The target is a LuxR C-terminal-related transcriptional regulator from Kitasatospora. Its site is largely helical, a surface of alanines and other aliphatic residues bordered by loops that carry polar and basic side chains.

Target sequence: MDVTEPAVASRELTDHERRILRHVAAGGTNPAIAQHLYLSVDTVKSTLHSACQKLGARNRAHAVALAAQWGFITLDHVVPVLRL

Starting minibinder, 93 residues: SAEAALARLIRTARLLVIIKRNFMRRPDDEDDDDDPENEKRDFRRVARESARNLRKRFRKVVKDSGLSGRTARKAYRRLRRLLRELERDDEDD

Initially, the binder's first helix lays L15, L16, I19 and F23 against the nonpolar surface, while its second runs along the target from R58 to Q69. An acidic loop joins the two. These structures and all the binding effects below, however plausible, are computed rather than measured. Each mutant is made from, and compared with, the best design so far, called the template.

## Mutant 1: positions 19, 23 and 49

The sequence containing I19->E, F23->I and E49->K is predicted to bind far more loosely. In the template, I19 and F23 cover the target's V24, A25, A61 and V64. The mutant cannot be placed reliably, so its contacts are unknown, but burying a charge at position 19 is a plausible cause.

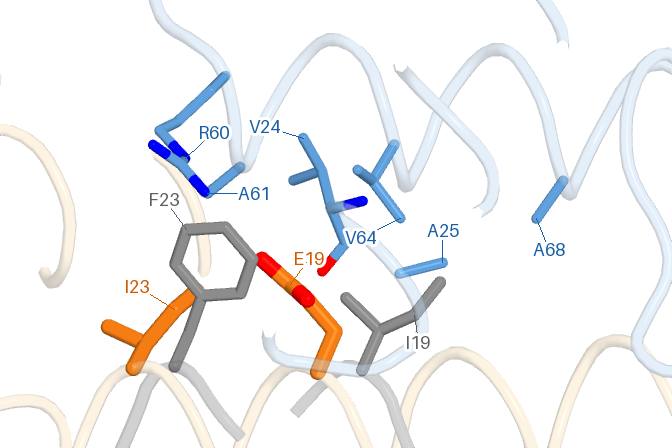
I19->E and F23->I near target V24, A25, A61 and V64, with old side chains gray, new ones orange and target residues blue. Throughout, dashed lines are the polar contacts of just the one model drawn; only those that persist from model to model count as bonds in the text.

## Mutant 2: positions 16, 32 and 49

Introducing L16->K, D32->A and E49->D produces much looser modelled binding. Binder L16 rests on target A65 and A68, whereas lysine lies against Q69. The other two positions hardly reach the target, so lost nonpolar cover is the likeliest explanation, though it is not isolated.

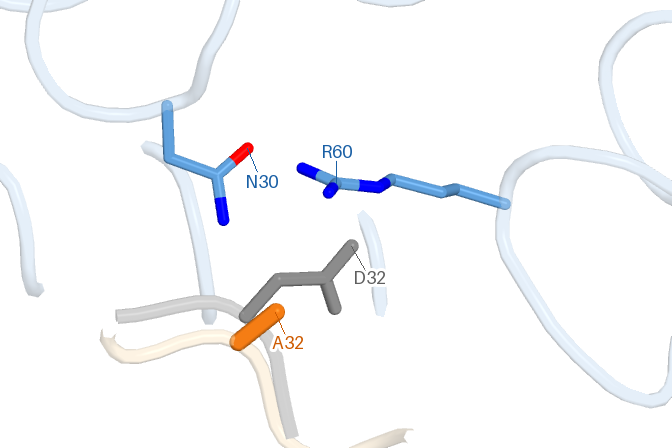
D32->A with target N30 and R60.

## Mutant 3: position 31

With D31->W, predicted affinity is retained. This loop aspartate only grazes target N30 and K45, and tryptophan finds no lasting partner, so there seems little to lose or gain. The swap is not adopted.

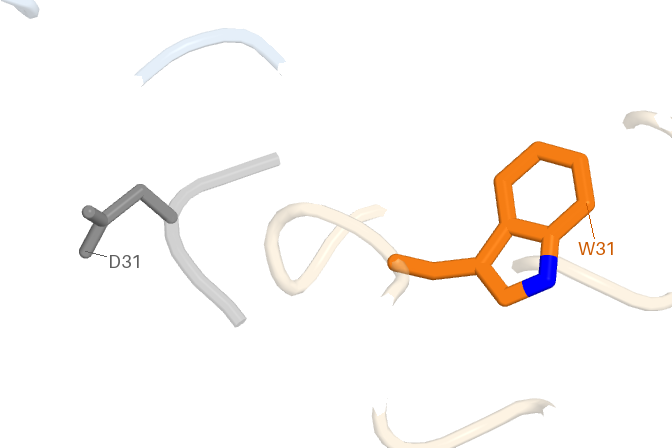
D31->W, with the old binder laid onto the new pose and no target residue near enough to draw.

## Mutant 4: position 23

Once F23->L is made, the computed interaction is strengthened. Phenylalanine on the first helix touches target V24, A61 and V64, and leucine keeps only A61. However, binder D31 gains a backbone hydrogen bond to target N30 and meets V41, suggesting that the smaller side chain lets the loop settle. This mutant becomes the template.

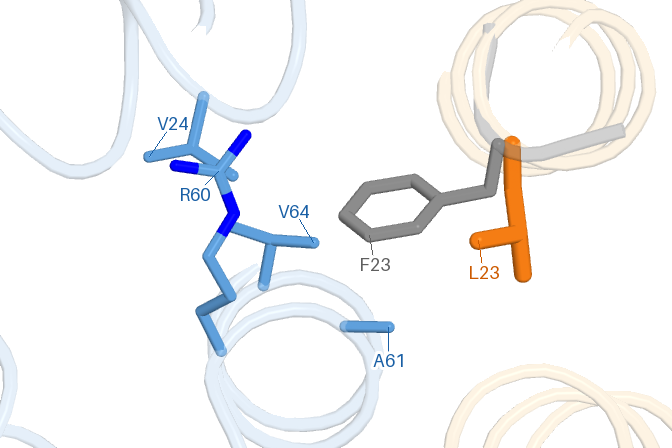
F23->L with target V24, R60, A61 and V64.

## Mutant 5: position 42

When D42->T is put into the binder, expected affinity falls. From the second helix, aspartate forms a salt bridge with target R58, hydrogen-bonds to N59 and leans on H62. Neutral threonine retains only the H62 contact, which suggests that the carboxylate matters at this basic edge.

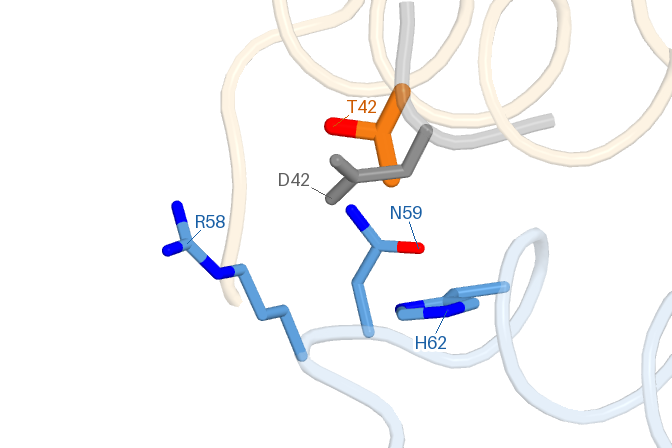
D42->T with target R58, N59 and H62.

## Mutant 6: positions 29, 39 and 42

Against the template, the variant with D29->Q, E39->W and D42->E is predicted to bind more weakly. Glutamine gives up the hold of binder D29 on target T29, N30 and R60, and tryptophan keeps target A61 but leaves N59. Glutamate preserves the bridge to target R58 without the N59 hydrogen bond. Any of these losses could contribute.

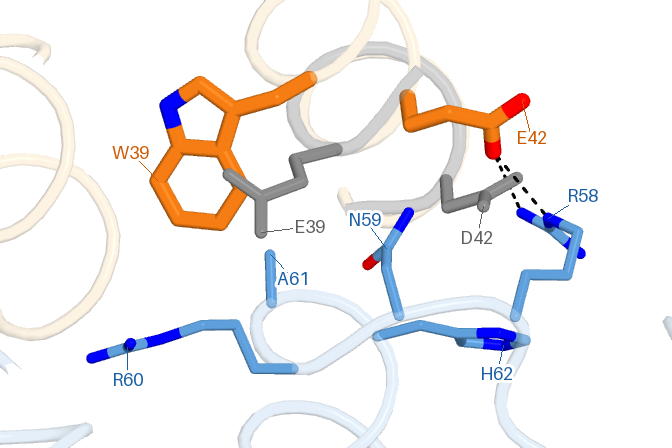
D42->E and E39->W with target R58, N59 and A61.

## Mutant 7: position 50

The sequence containing S50->I binds with essentially unchanged predicted tightness. Serine on the second helix hydrogen-bonds to target Q69, while isoleucine sits against V3, A65 and Q69. Added nonpolar contact may offset the missing bond. The template keeps serine.

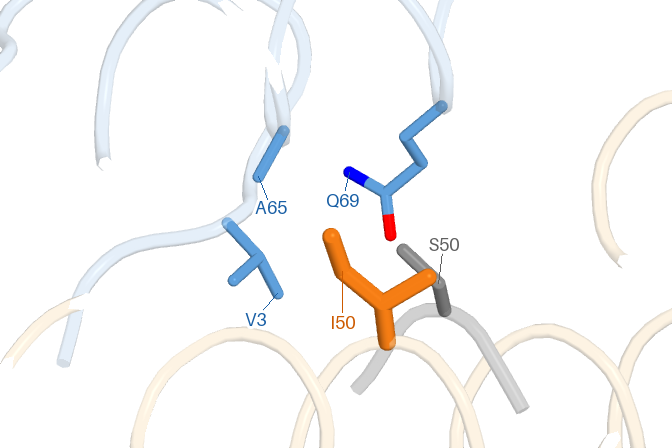
S50->I with target V3, A65 and Q69.

## Mutant 8: positions 39, 56 and 67

Together, E39->Q, K56->R and L67->V produce tighter modelled binding. Glutamine on the second helix keeps target N59 and A61 and adds R60, while binder S50 gains a backbone hydrogen bond to target Q69. Positions 56 and 67 have no stable contact before or after, but indirect effects are possible, so no single swap can be credited. All three pass into the template, joining F23->L.

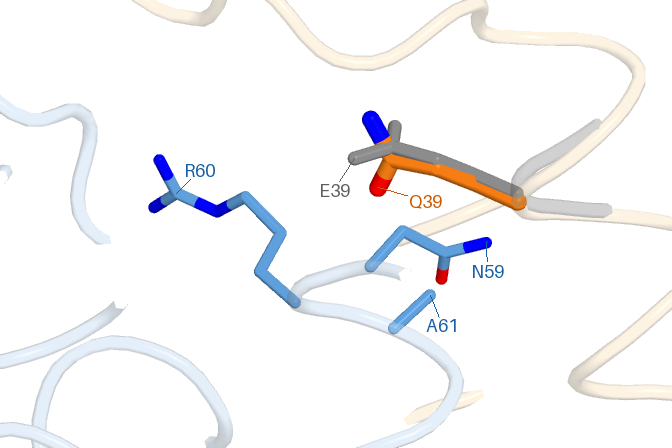
E39->Q with target N59, R60 and A61.

## Mutant 9: position 46

With V46->I, predicted affinity is diminished. Valine on the second helix fits against target A65 and L66, and isoleucine keeps both while adding H62. The contacts do not explain the decline, although the extra carbon may crowd a close fit.

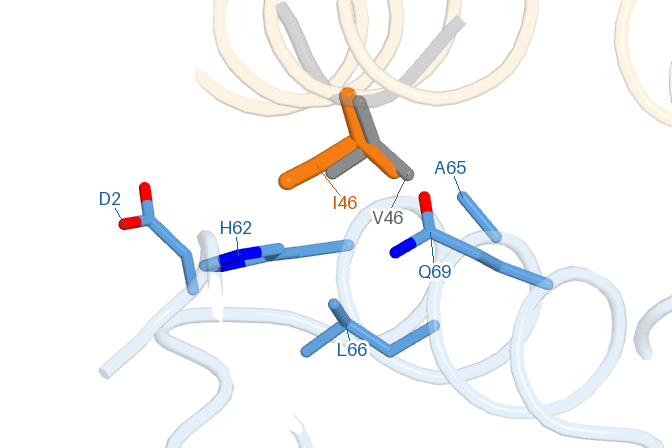
V46->I with target H62, A65 and L66.

## Mutant 10: positions 11, 19 and 33

Once R11->Y, I19->Y and D33->S are made, the computed interaction is severely undermined. Binder Y11 still meets target L75, while S33 trades a salt bridge with target K45 for a hydrogen bond to R60. Binder Y19 reaches beyond target A25 and V64 to V24 and A61, but the pose shifts, and binder L16, N22 and L23 each lose contact. The large ring may be wedging the first helix out of position.

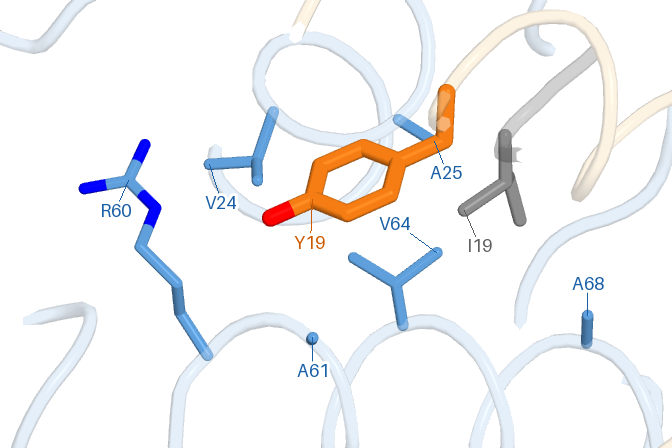
I19->Y with target V24, A25, A61 and V64.

## Mutant 11: positions 11, 12 and 57

When R11->L, T12->V and R57->E are put into the binder, expected affinity holds. Leucine touches target L75 more lightly than arginine, position 12 still only skims the surface near target A68, and position 57 remains unengaged. These positions appear peripheral, and the template is unchanged.

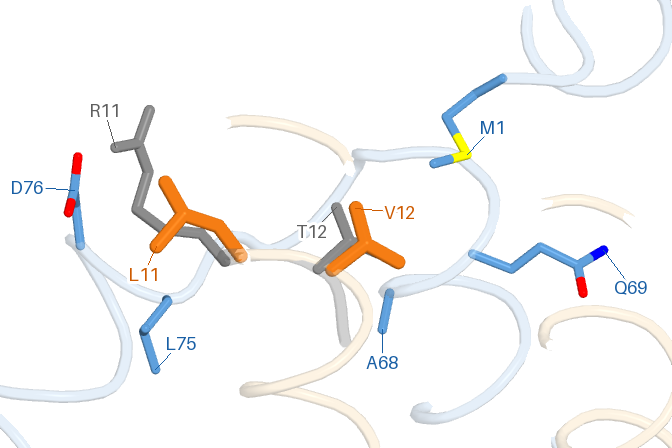
R11->L and T12->V with target A68, Q69 and L75.

## Mutant 12: positions 8, 29 and 50

Set beside the template, the variant with R8->Y, D29->M and S50->G is predicted to bind more weakly. Tyrosine merely brushes target G71, and glycine keeps only the backbone hydrogen bond to target Q69. Methionine loses the aspartate's contacts with target T29 and N30, and binder D31 and D33 also lose partners. A loosened loop and reduced packing at position 50 could both be responsible.

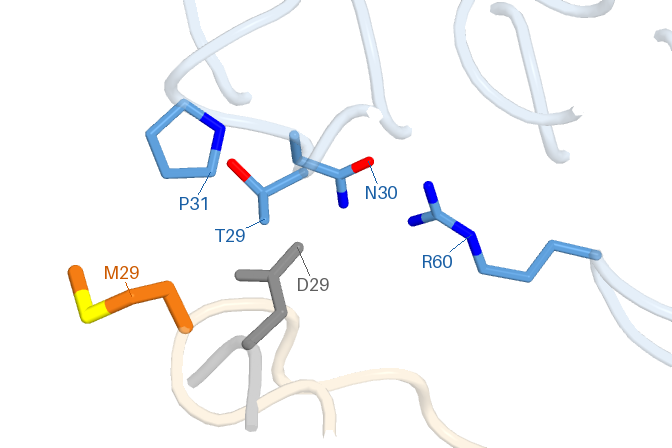
D29->M with target T29, N30, P31 and R60.

## Mutant 13: positions 31, 39 and 49

The sequence containing D31->F, Q39->K and E49->D is modelled as binding far more loosely. Binder D31, now engaged with target N30, P31 and V41, gives way to a ring that lies on K45 instead. Lysine loses the glutamine's contacts with target N59, R60 and A61, perhaps repelled by the nearby arginines. Position 49 has little contact to forfeit.

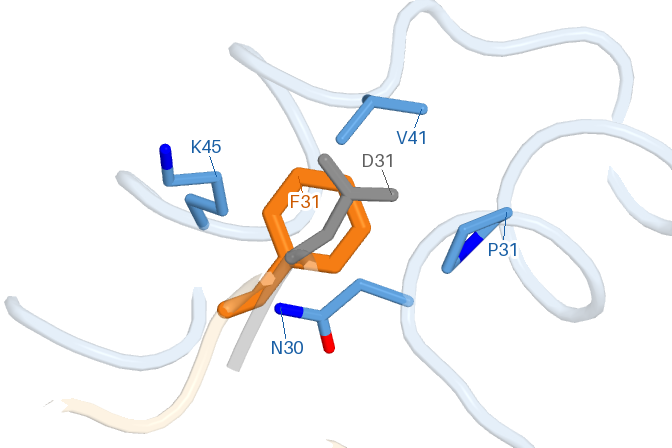
D31->F with target N30, P31, V41 and K45.

## Mutant 14: positions 15, 22 and 57

Combining L15->F, N22->Y and R57->I produces much looser predicted binding. Phenylalanine keeps the leucine's partners and adds target A25, while isoleucine only grazes the target's N-terminus. Tyrosine replaces the hydrogen bonds from binder N22 to the backbone of target A25 and A26 with packing alone. Unsatisfied backbone groups, crowding by the rings, or both may explain the drop.

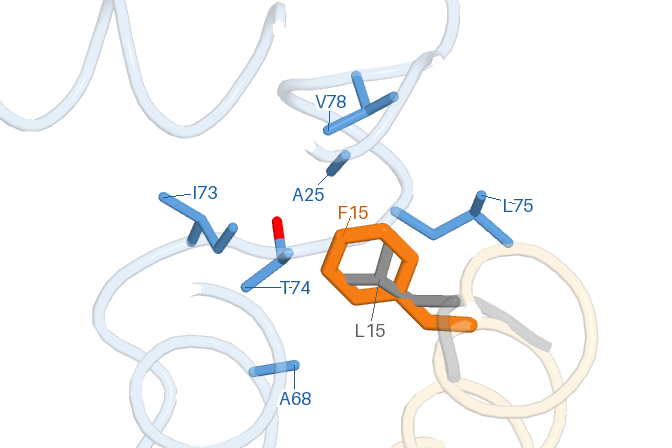
L15->F with target A25, A68, I73, T74, L75 and V78.

## Mutant 15: position 15

With L15->I, computed affinity is sharply diminished. Leucine nests among target A68, I73, T74, L75 and V78, but isoleucine misses A68 and V78. Further along the first helix, N22 loses its hydrogen bond to target A26. Since the two side chains are isomers, shape is the probable cause: isoleucine branches nearer the backbone and seems to fill this pocket less well.

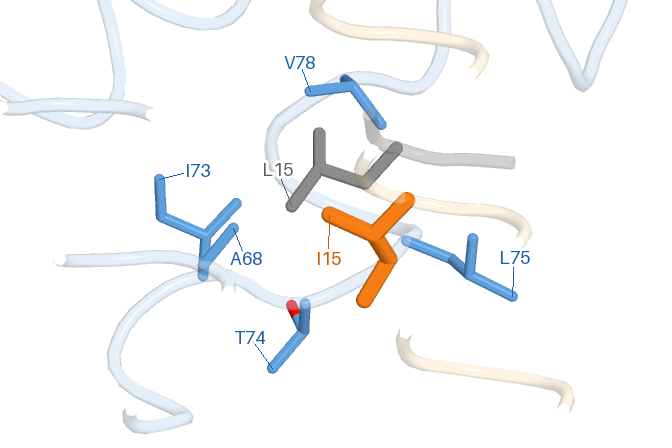
L15->I with target A68, I73, T74, L75 and V78.

## Mutant 16: positions 9, 23 and 42

Once L9->S, L23->W and D42->Q are made, the predicted interaction is weakened. Position 9 stays off the interface. Tryptophan spreads from target A61 onto V24, R60 and V64, but binder I18 and I19 lose contacts, possibly displaced by its bulk. Glutamine only rests on target N59, without the aspartate's salt bridge or hydrogen bond, consistent with the earlier swaps at position 42.

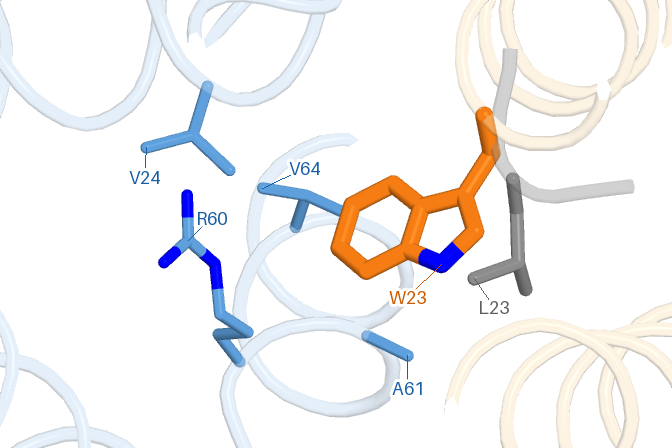
L23->W with target V24, R60, A61 and V64.

## The resulting design

The best design is mutant 8, which carries F23->L, E39->Q, K56->R and L67->V. It is predicted to bind far better than the starting minibinder, and its interface is modelled with confidence.

Final sequence: SAEAALARLIRTARLLVIIKRNLMRRPDDEDDDDDPENQKRDFRRVARESARNLRRRFRKVVKDSGVSGRTARKAYRRLRRLLRELERDDEDD

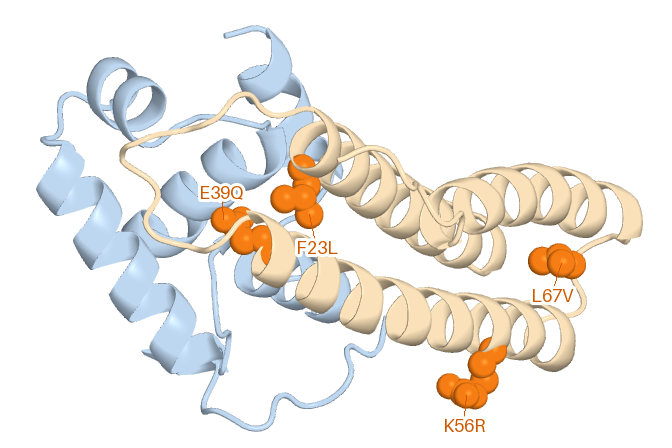
The final complex, with the target pale blue, the binder pale orange and side chains that differ from the start as orange spheres.

On the binder's first helix, the predictions favor medium-sized aliphatic side chains: leucine at 15 for the pocket between target A68 and V78, with L16, I19 and L23 over the alanine-rich surface. Binder N22 supplies hydrogen bonds to the target backbone. On the second helix, they favor aspartate at 42 for target R58 and N59, and valine over isoleucine at 46. Glutamine suits position 39, though it is never tested alone, and position 50 accepts serine or isoleucine. The favored loop stays acidic, with D29 and D31 bonding to target N30, and D32 and D33 pairing with target R60 and K45.

Single swaps argue against isoleucine at 15 or 46, phenylalanine at 23 and threonine at 42. Combined swaps warn, less certainly, against charge at 16 or 19, lysine at 39, replacing D29, and aromatic rings at 15, 19, 22 or 23. In these models, a side chain that touches more of the target does not necessarily help, particularly when its neighbors lose their own contacts.